User: The target is a bacterial cupin type-2 domain-containing protein: MADKTVSYAKEFSKPDERREFKGHGHLDVLSFENGREGVSIGKGVFEPGWKWTNDLKPLAGTESCEAEHTGYCLKGKMVIKMNDGKEFTIKEGEAFYISPGHDAWVVGNEPCELLDFSGFREYAKAKDKKEAA

The starting design is an antibody Fv: VH: EVQLQESGPSLVKPSQTLSLTCSVTGDSISKDILSWIRKFPGNKLEYMGYIDYDGDTEYHPSLKSRISITRDTSKNQYYLQLNSVTTEDTATYYCASTVKRVWGAGTTVTVSS VL: DIVLTQSPATLSVTPGDSVSLSCRASQSVDGNLHWYQQKSHESPRLLIKYATTSMSGIPSRFSGSGSGTDFTLSINSVETEDFGMYFCQQVKNDLYTFGGGTKLEIK

How does it sit on the target?

Reply: All structures and binding outcomes here are computed, not measured. Numbering runs sequentially along each chain, and binder residues carry VH or VL.

The Fv mainly covers target loops around Glu47 and Asn109. VH Arg101 and VL Lys49 form salt bridges with target Glu47, while VH Thr98 and VH Val99 rest against neighbouring Pro48 and Gly49. VH Tyr47, VH Tyr50, VL Asp94 and VL Tyr96 surround target Asn109. VH Tyr53 lies against target Trp105, and VL Asp30 pairs with target Lys75.

User: VH Ile33 in CDR-H1 grazes target Gly49, framework VL Lys49 bonds to Glu47 and Gly23, and VL Tyr96 in CDR-L3 hydrogen-bonds to Asn109. Does changing VH Ile33 to Thr, VL Lys49 to Asn and VL Tyr96 to Gln make a better binder?

Reply: No, it is predicted to be far worse, with no reliable placement on the target. Losing a positive charge and an aromatic ring may contribute.

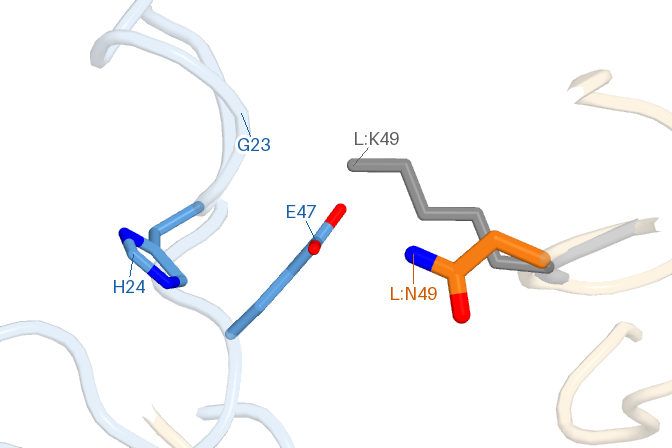
VL Lys49 (gray) to Asn (orange), overlaid on the earlier pose, with target Gly23, His24 and Glu47 (blue). Throughout, dashed lines are the polar contacts of just the one model drawn; the description keeps to bonds found in a majority of the models.

User: VH Thr98 in CDR-H3 meets target Pro48, VL Tyr50 in CDR-L2 covers Glu47 and Pro111, and VL Asn93 in CDR-L3 brushes Asn109. Are VH Thr98 to Leu, VL Tyr50 to Trp and VL Asn93 to Thr tolerated together?

Reply: No, predicted affinity falls sharply. The pose is uncertain, so crowding by leucine or tryptophan is only a guess.

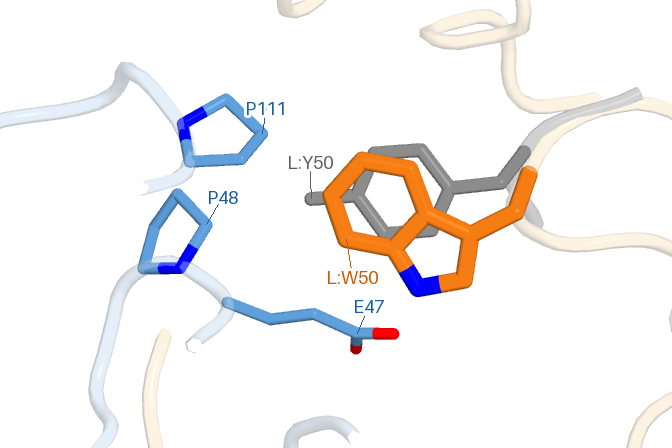
VL Tyr50 to Trp, overlaid on the earlier pose, with target Glu47, Pro48 and Pro111.

User: VH Asp54 in CDR-H2 touches target Trp105, near the similarly charged Glu87. How does VH Asp54 to Pro, with VL Tyr96 to Phe beside target Asn109, change engagement?

Reply: It greatly weakens modelled engagement, and no dependable pose emerges. Proline may distort the loop, and phenylalanine lacks tyrosine's hydrogen-bonding hydroxyl.

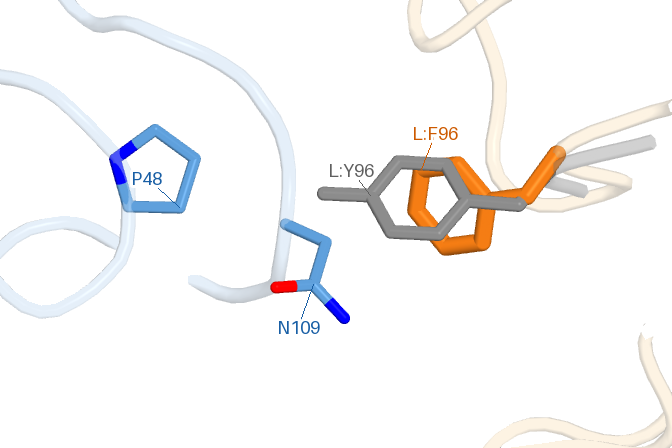
VL Tyr96 to Phe, with target Pro48 and Asn109.

User: VH Tyr53 in CDR-H2 hydrogen-bonds to target Gly49 and Asn54 and leans on Lys51 and Trp105. VL Lys92 in CDR-L3 skims target Glu110. With VH Tyr53 to Lys, VL Lys92 to His and VL Asn93 to Ala, does the binder hold more firmly?

Reply: No, far less firmly in the prediction, which leaves its position unresolved. The new lysine might be repelled by target Lys51.

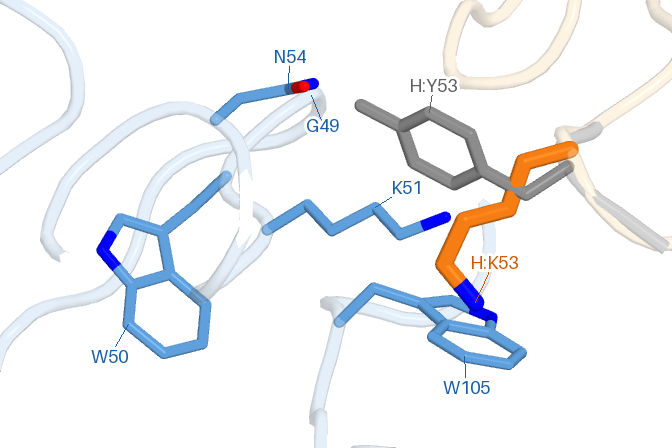
VH Tyr53 to Lys, overlaid on the earlier pose, with target Gly49, Lys51, Asn54 and Trp105.

User: VH Lys31 in CDR-H1 bonds through its backbone to target Asn54, and VH Arg101 in CDR-H3 reaches Glu47 and the Gly23 backbone. How does a candidate with VH Lys31 to Leu, VH Ile33 to Phe and VH Arg101 to Lys compare with the baseline?

Reply: Its predicted affinity falls far short. Without a trustworthy pose, the contacts cannot say which mutation is responsible.

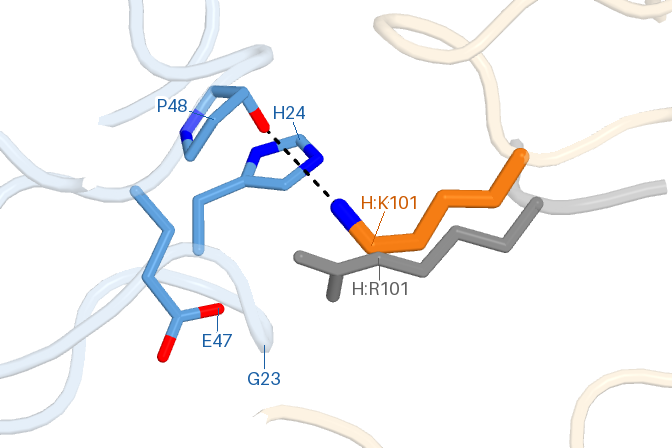
VH Arg101 to Lys, with target Gly23, His24 and Glu47.

User: Returning to the contacts with target Trp105, Pro48 and Glu47, do VH Tyr53 to Phe, VH Thr98 to Ser and VH Arg101 to Tyr make a better binder?

Reply: No, a much worse one is predicted, with no clear binding mode. Tyrosine cannot form arginine's salt bridge, which is one plausible cost.

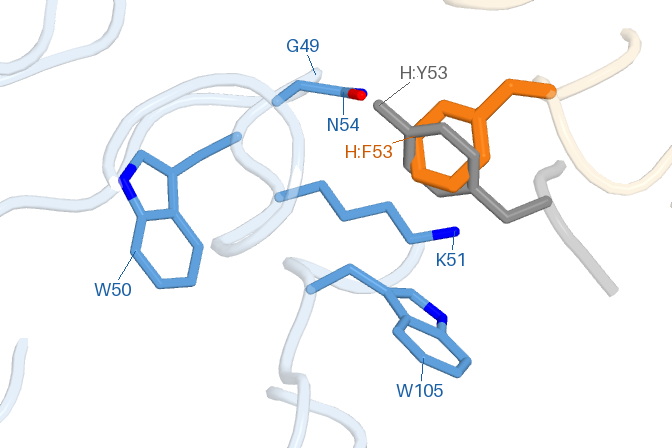
VH Tyr53 to Phe, with target Gly49, Asn54 and Trp105.

User: Are VH Thr98 to Phe, at target Pro48, and VL Asn93 to Ile and VL Tyr96 to Phe, both at target Asn109, tolerated?

Reply: No, much of the computed affinity is lost, and the placement is unreliable. Each mutation removes a polar group, which may suit the Asn109 region poorly.

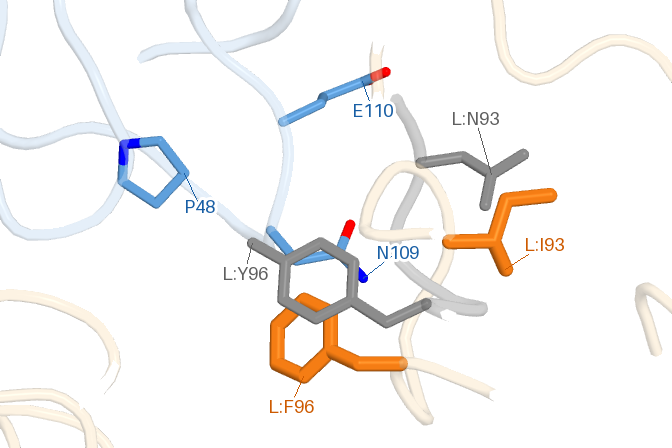
VL Tyr96 to Phe and VL Asn93 to Ile, with target Pro48, Asn109 and Glu110.

User: How do VH Lys31 to Leu, beside target Asn54, and VH Arg101 to Tyr, beside target Glu47, change engagement?

Reply: Predicted engagement weakens severely, leaving no credible pose. The missing charge opposite Glu47 is again a suspect, although the leucine may share the blame.

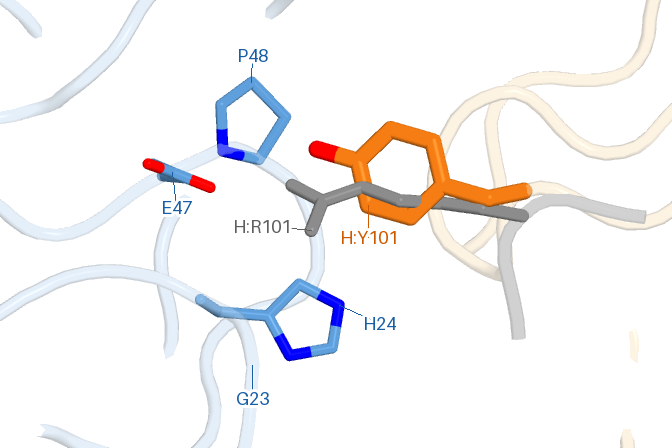
VH Arg101 to Tyr, with target Gly23, His24 and Glu47.

User: VL Val91 in CDR-L3 lightly contacts target Asn109 and Pro111. With VL Val91 to Tyr, VH Ile33 to Asn and VH Thr98 to Asn, is the hold firmer?

Reply: No, it is expected to be far looser. Tyrosine may be too bulky here, though the pose is too uncertain to tell. The starting design remains the baseline.

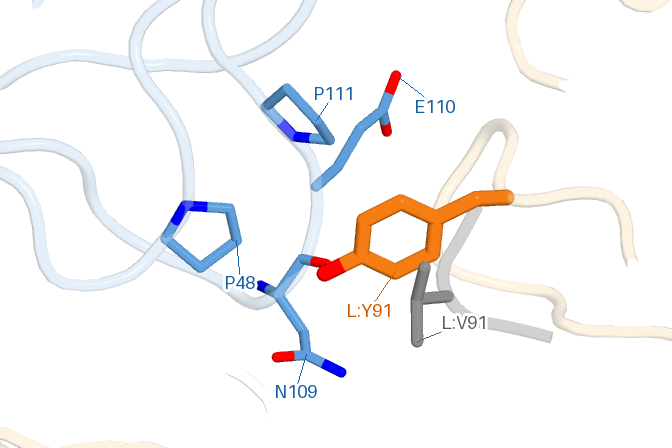
VL Val91 to Tyr, with target Pro48, Asn109 and Pro111.

User: VL Asn32 in CDR-L1 only just reaches target Pro111. How does VL Asn32 to Tyr, with VH Arg101 to Lys opposite target Glu47, compare with the baseline?

Reply: It outperforms the baseline in predicted affinity, and both mutations carry forward. VL Tyr32 lies against target Lys75 and Pro111 and hydrogen-bonds to Glu113. VH Lys101 keeps the Glu47 salt bridge but loses the Gly23 bond.

Elsewhere, VH Ile33 settles against target Pro48, VH Thr98 hydrogen-bonds to Asn109, and VL Tyr50 to Glu47. VH Lys31 loses its Asn54 bond, and VH Tyr53 its Gly49 bond and Lys51 packing. The new tyrosine plausibly fills underused space, but neither mutation is tested alone.

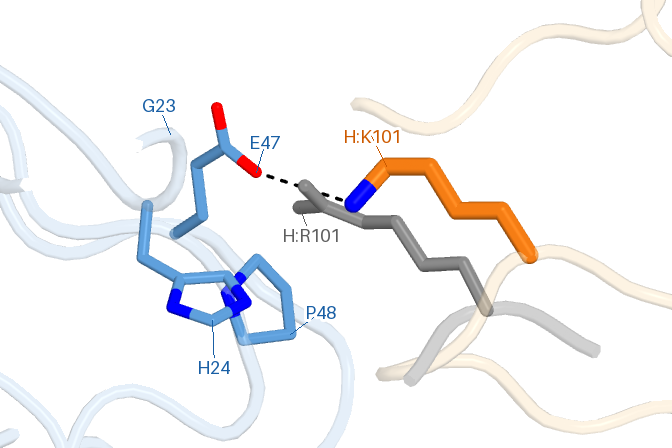
VH Arg101 to Lys, with target Gly23, Glu47 and Pro48.

User: VH Tyr53 now rests on target Trp105, and VL Asn93 still brushes Asn109. Do VH Tyr53 to Trp and VL Asn93 to Gln improve the binder?

Reply: No, it is predicted to be worse. VH Trp53 keeps the Trp105 contact, and VL Gln93 grazes target Glu110. VL Asp94 now rests against Glu110 but loses hydrogen bonds to the backbone of Asn109 and Glu110, which may explain the decline.

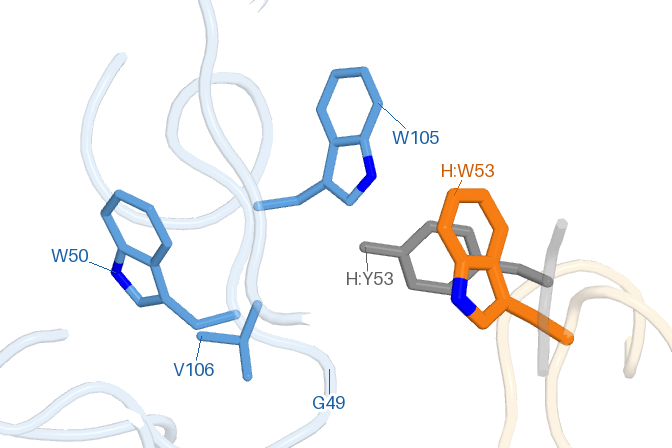
VH Tyr53 to Trp, with target Gly49, Trp50 and Trp105.

User: Are VL Tyr32 to Phe, at the hydrogen bond to target Glu113, and VL Asn93 to Arg, beside target Asn109, tolerated?

Reply: No, modelled affinity drops steeply. VL Phe32 touches target Lys75, Pro111 and Glu113 without that bond. VL Arg93 forms salt bridges with target Glu92 and Glu110 but approaches the positive Lys75. VL Asp94 trades its bond to the Asn109 backbone for contacts with Glu110, and VL Tyr50 loses its Glu47 bond. Lost hydrogen bonds and repulsion may outweigh the new salt bridges.

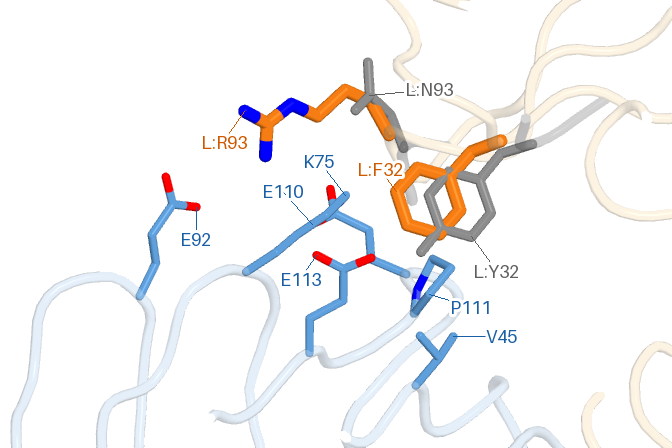
VL Tyr32 to Phe and VL Asn93 to Arg, with target Lys75, Glu92, Glu110 and Glu113.

User: VH Tyr50 in CDR-H2 covers target Gly108 and Asn109, VH Thr98 bonds to Asn109, and VL Tyr50 to Glu47. How do VH Tyr50 to Gln, VH Thr98 to His and VL Tyr50 to Ile change engagement?

Reply: Computed engagement is far weaker, with no convincing placement. Stripping aromatic contacts from both target loops is a likely contributor.

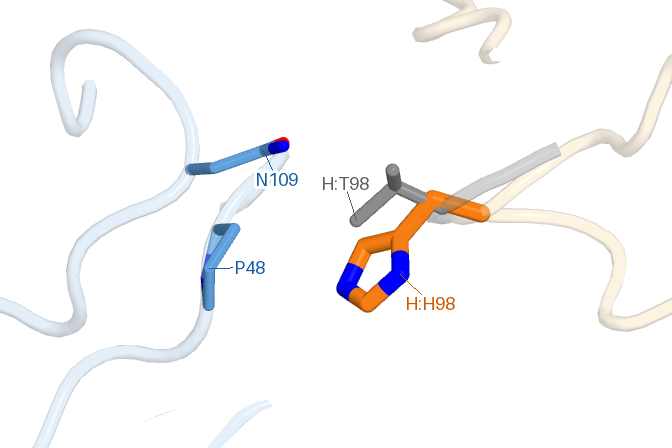
VH Thr98 to His, overlaid on the earlier pose, with target Pro48 and Asn109.

User: In CDR-H3, VH Thr98 meets target Pro48 and VH Val99 meets Gly49, while the VL Lys92 backbone bonds to target Lys75. With VH Thr98 to Ser, VH Val99 to Ile and VL Lys92 to Phe, is the hold firmer?

Reply: No, the predicted hold is much weaker. VH Ser98 keeps the Asn109 bond but leaves Pro48, VH Ile99 covers Pro48 and Gly49, and VL Phe92 keeps the backbone bond. VH Ile33 gains contact with target Asn109, and VL Tyr50 with Pro111. However, VH Tyr50 loses its packing against Gly108, VH Tyr53 against Trp105, and VL Tyr50 its Glu47 bond. Reshaping CDR-H3 may shift how the Fv sits.

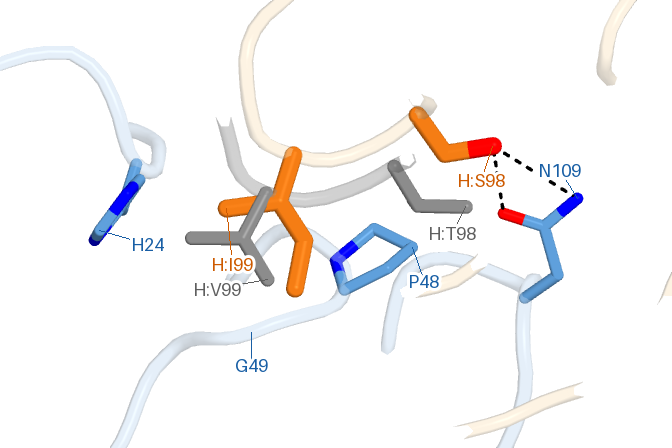
VH Val99 to Ile and VH Thr98 to Ser, with target Pro48, Gly49 and Asn109.

User: In the baseline, VH Lys31 skims target Asn54, VH Tyr53 touches Trp105, and VL Lys92 bonds to Lys75. How does a candidate with VH Lys31 to Ala, VH Tyr53 to Leu and VL Lys92 to Phe compare?

Reply: Its predicted affinity exceeds the baseline's, and all three mutations are kept. VH Ala31 grazes target Gly49 and Asn54, VH Leu53 fits against Gly49 and Trp105, and VL Phe92 adds packing to its backbone bond with Lys75. VH Asp52 newly contacts target Gly108 and hydrogen-bonds to its backbone. Leucine may let CDR-H2 settle closer, while phenylalanine offers Lys75 an uncharged surface, but their separate effects are unknown.

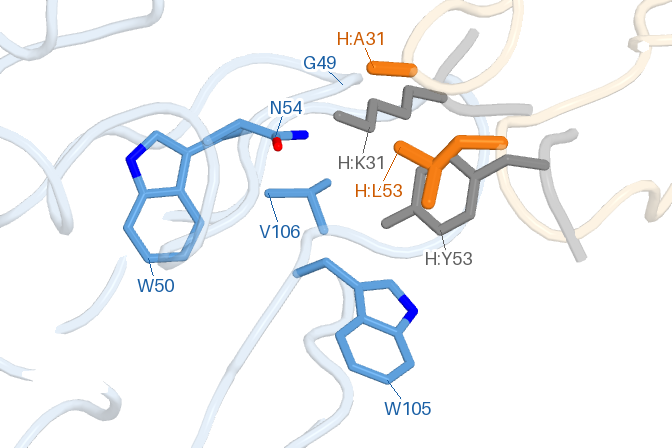
VH Tyr53 to Leu and VH Lys31 to Ala, with target Gly49, Asn54 and Trp105.

User: Which design is best overall?

Reply: The one combining VH Lys31 to Ala, VH Tyr53 to Leu, VH Arg101 to Lys, VL Asn32 to Tyr and VL Lys92 to Phe. It is predicted to bind far better than the start, with a confidently modelled interface.

Its sequence is: VH: EVQLQESGPSLVKPSQTLSLTCSVTGDSISADILSWIRKFPGNKLEYMGYIDLDGDTEYHPSLKSRISITRDTSKNQYYLQLNSVTTEDTATYYCASTVKKVWGAGTTVTVSS VL: DIVLTQSPATLSVTPGDSVSLSCRASQSVDGYLHWYQQKSHESPRLLIKYATTSMSGIPSRFSGSGSGTDFTLSINSVETEDFGMYFCQQVFNDLYTFGGGTKLEIK

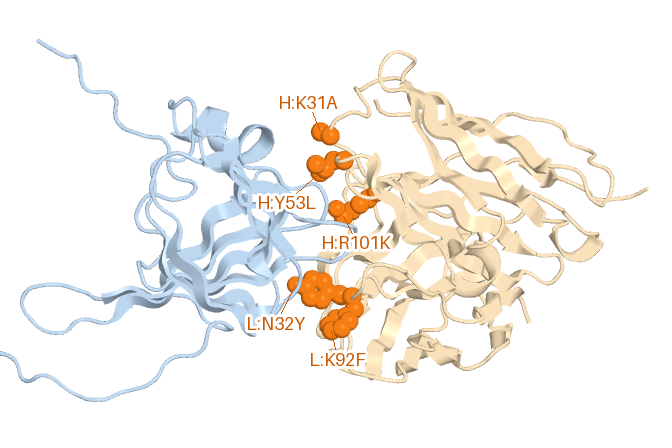
The final complex, with the target pale blue, the binder pale orange and the mutated side chains as orange spheres.

User: What does this target want from a binder?

Reply: The predictions favor hydrogen bonds and close packing around target Gly108 and Asn109, supplied by VH Tyr47, VH Tyr50, VH Asp52, VH Thr98, VL Asp94 and VL Tyr96. Opposite target Glu47, they favor a positive charge at VH 101 and tyrosine at VL 50. Target Lys75, Pro111 and Glu113 appear to suit a hydroxyl-bearing ring at VL 32, with VL Phe92 alongside, while target Gly49 and Trp105 accommodate a medium-sized hydrophobic residue at VH 53.

They disfavor candidates that replace VH Thr98 or VL Tyr96, remove the charge at VH 101, or drop the hydroxyl of VL Tyr32. Every candidate changing VL Asn93 also fares worse, possibly by disturbing VL Asp94. These lessons are inferred from combinations: VH Lys101 and VL Phe92 each appear in both better and far worse candidates, so a mutation is best judged together with its companions.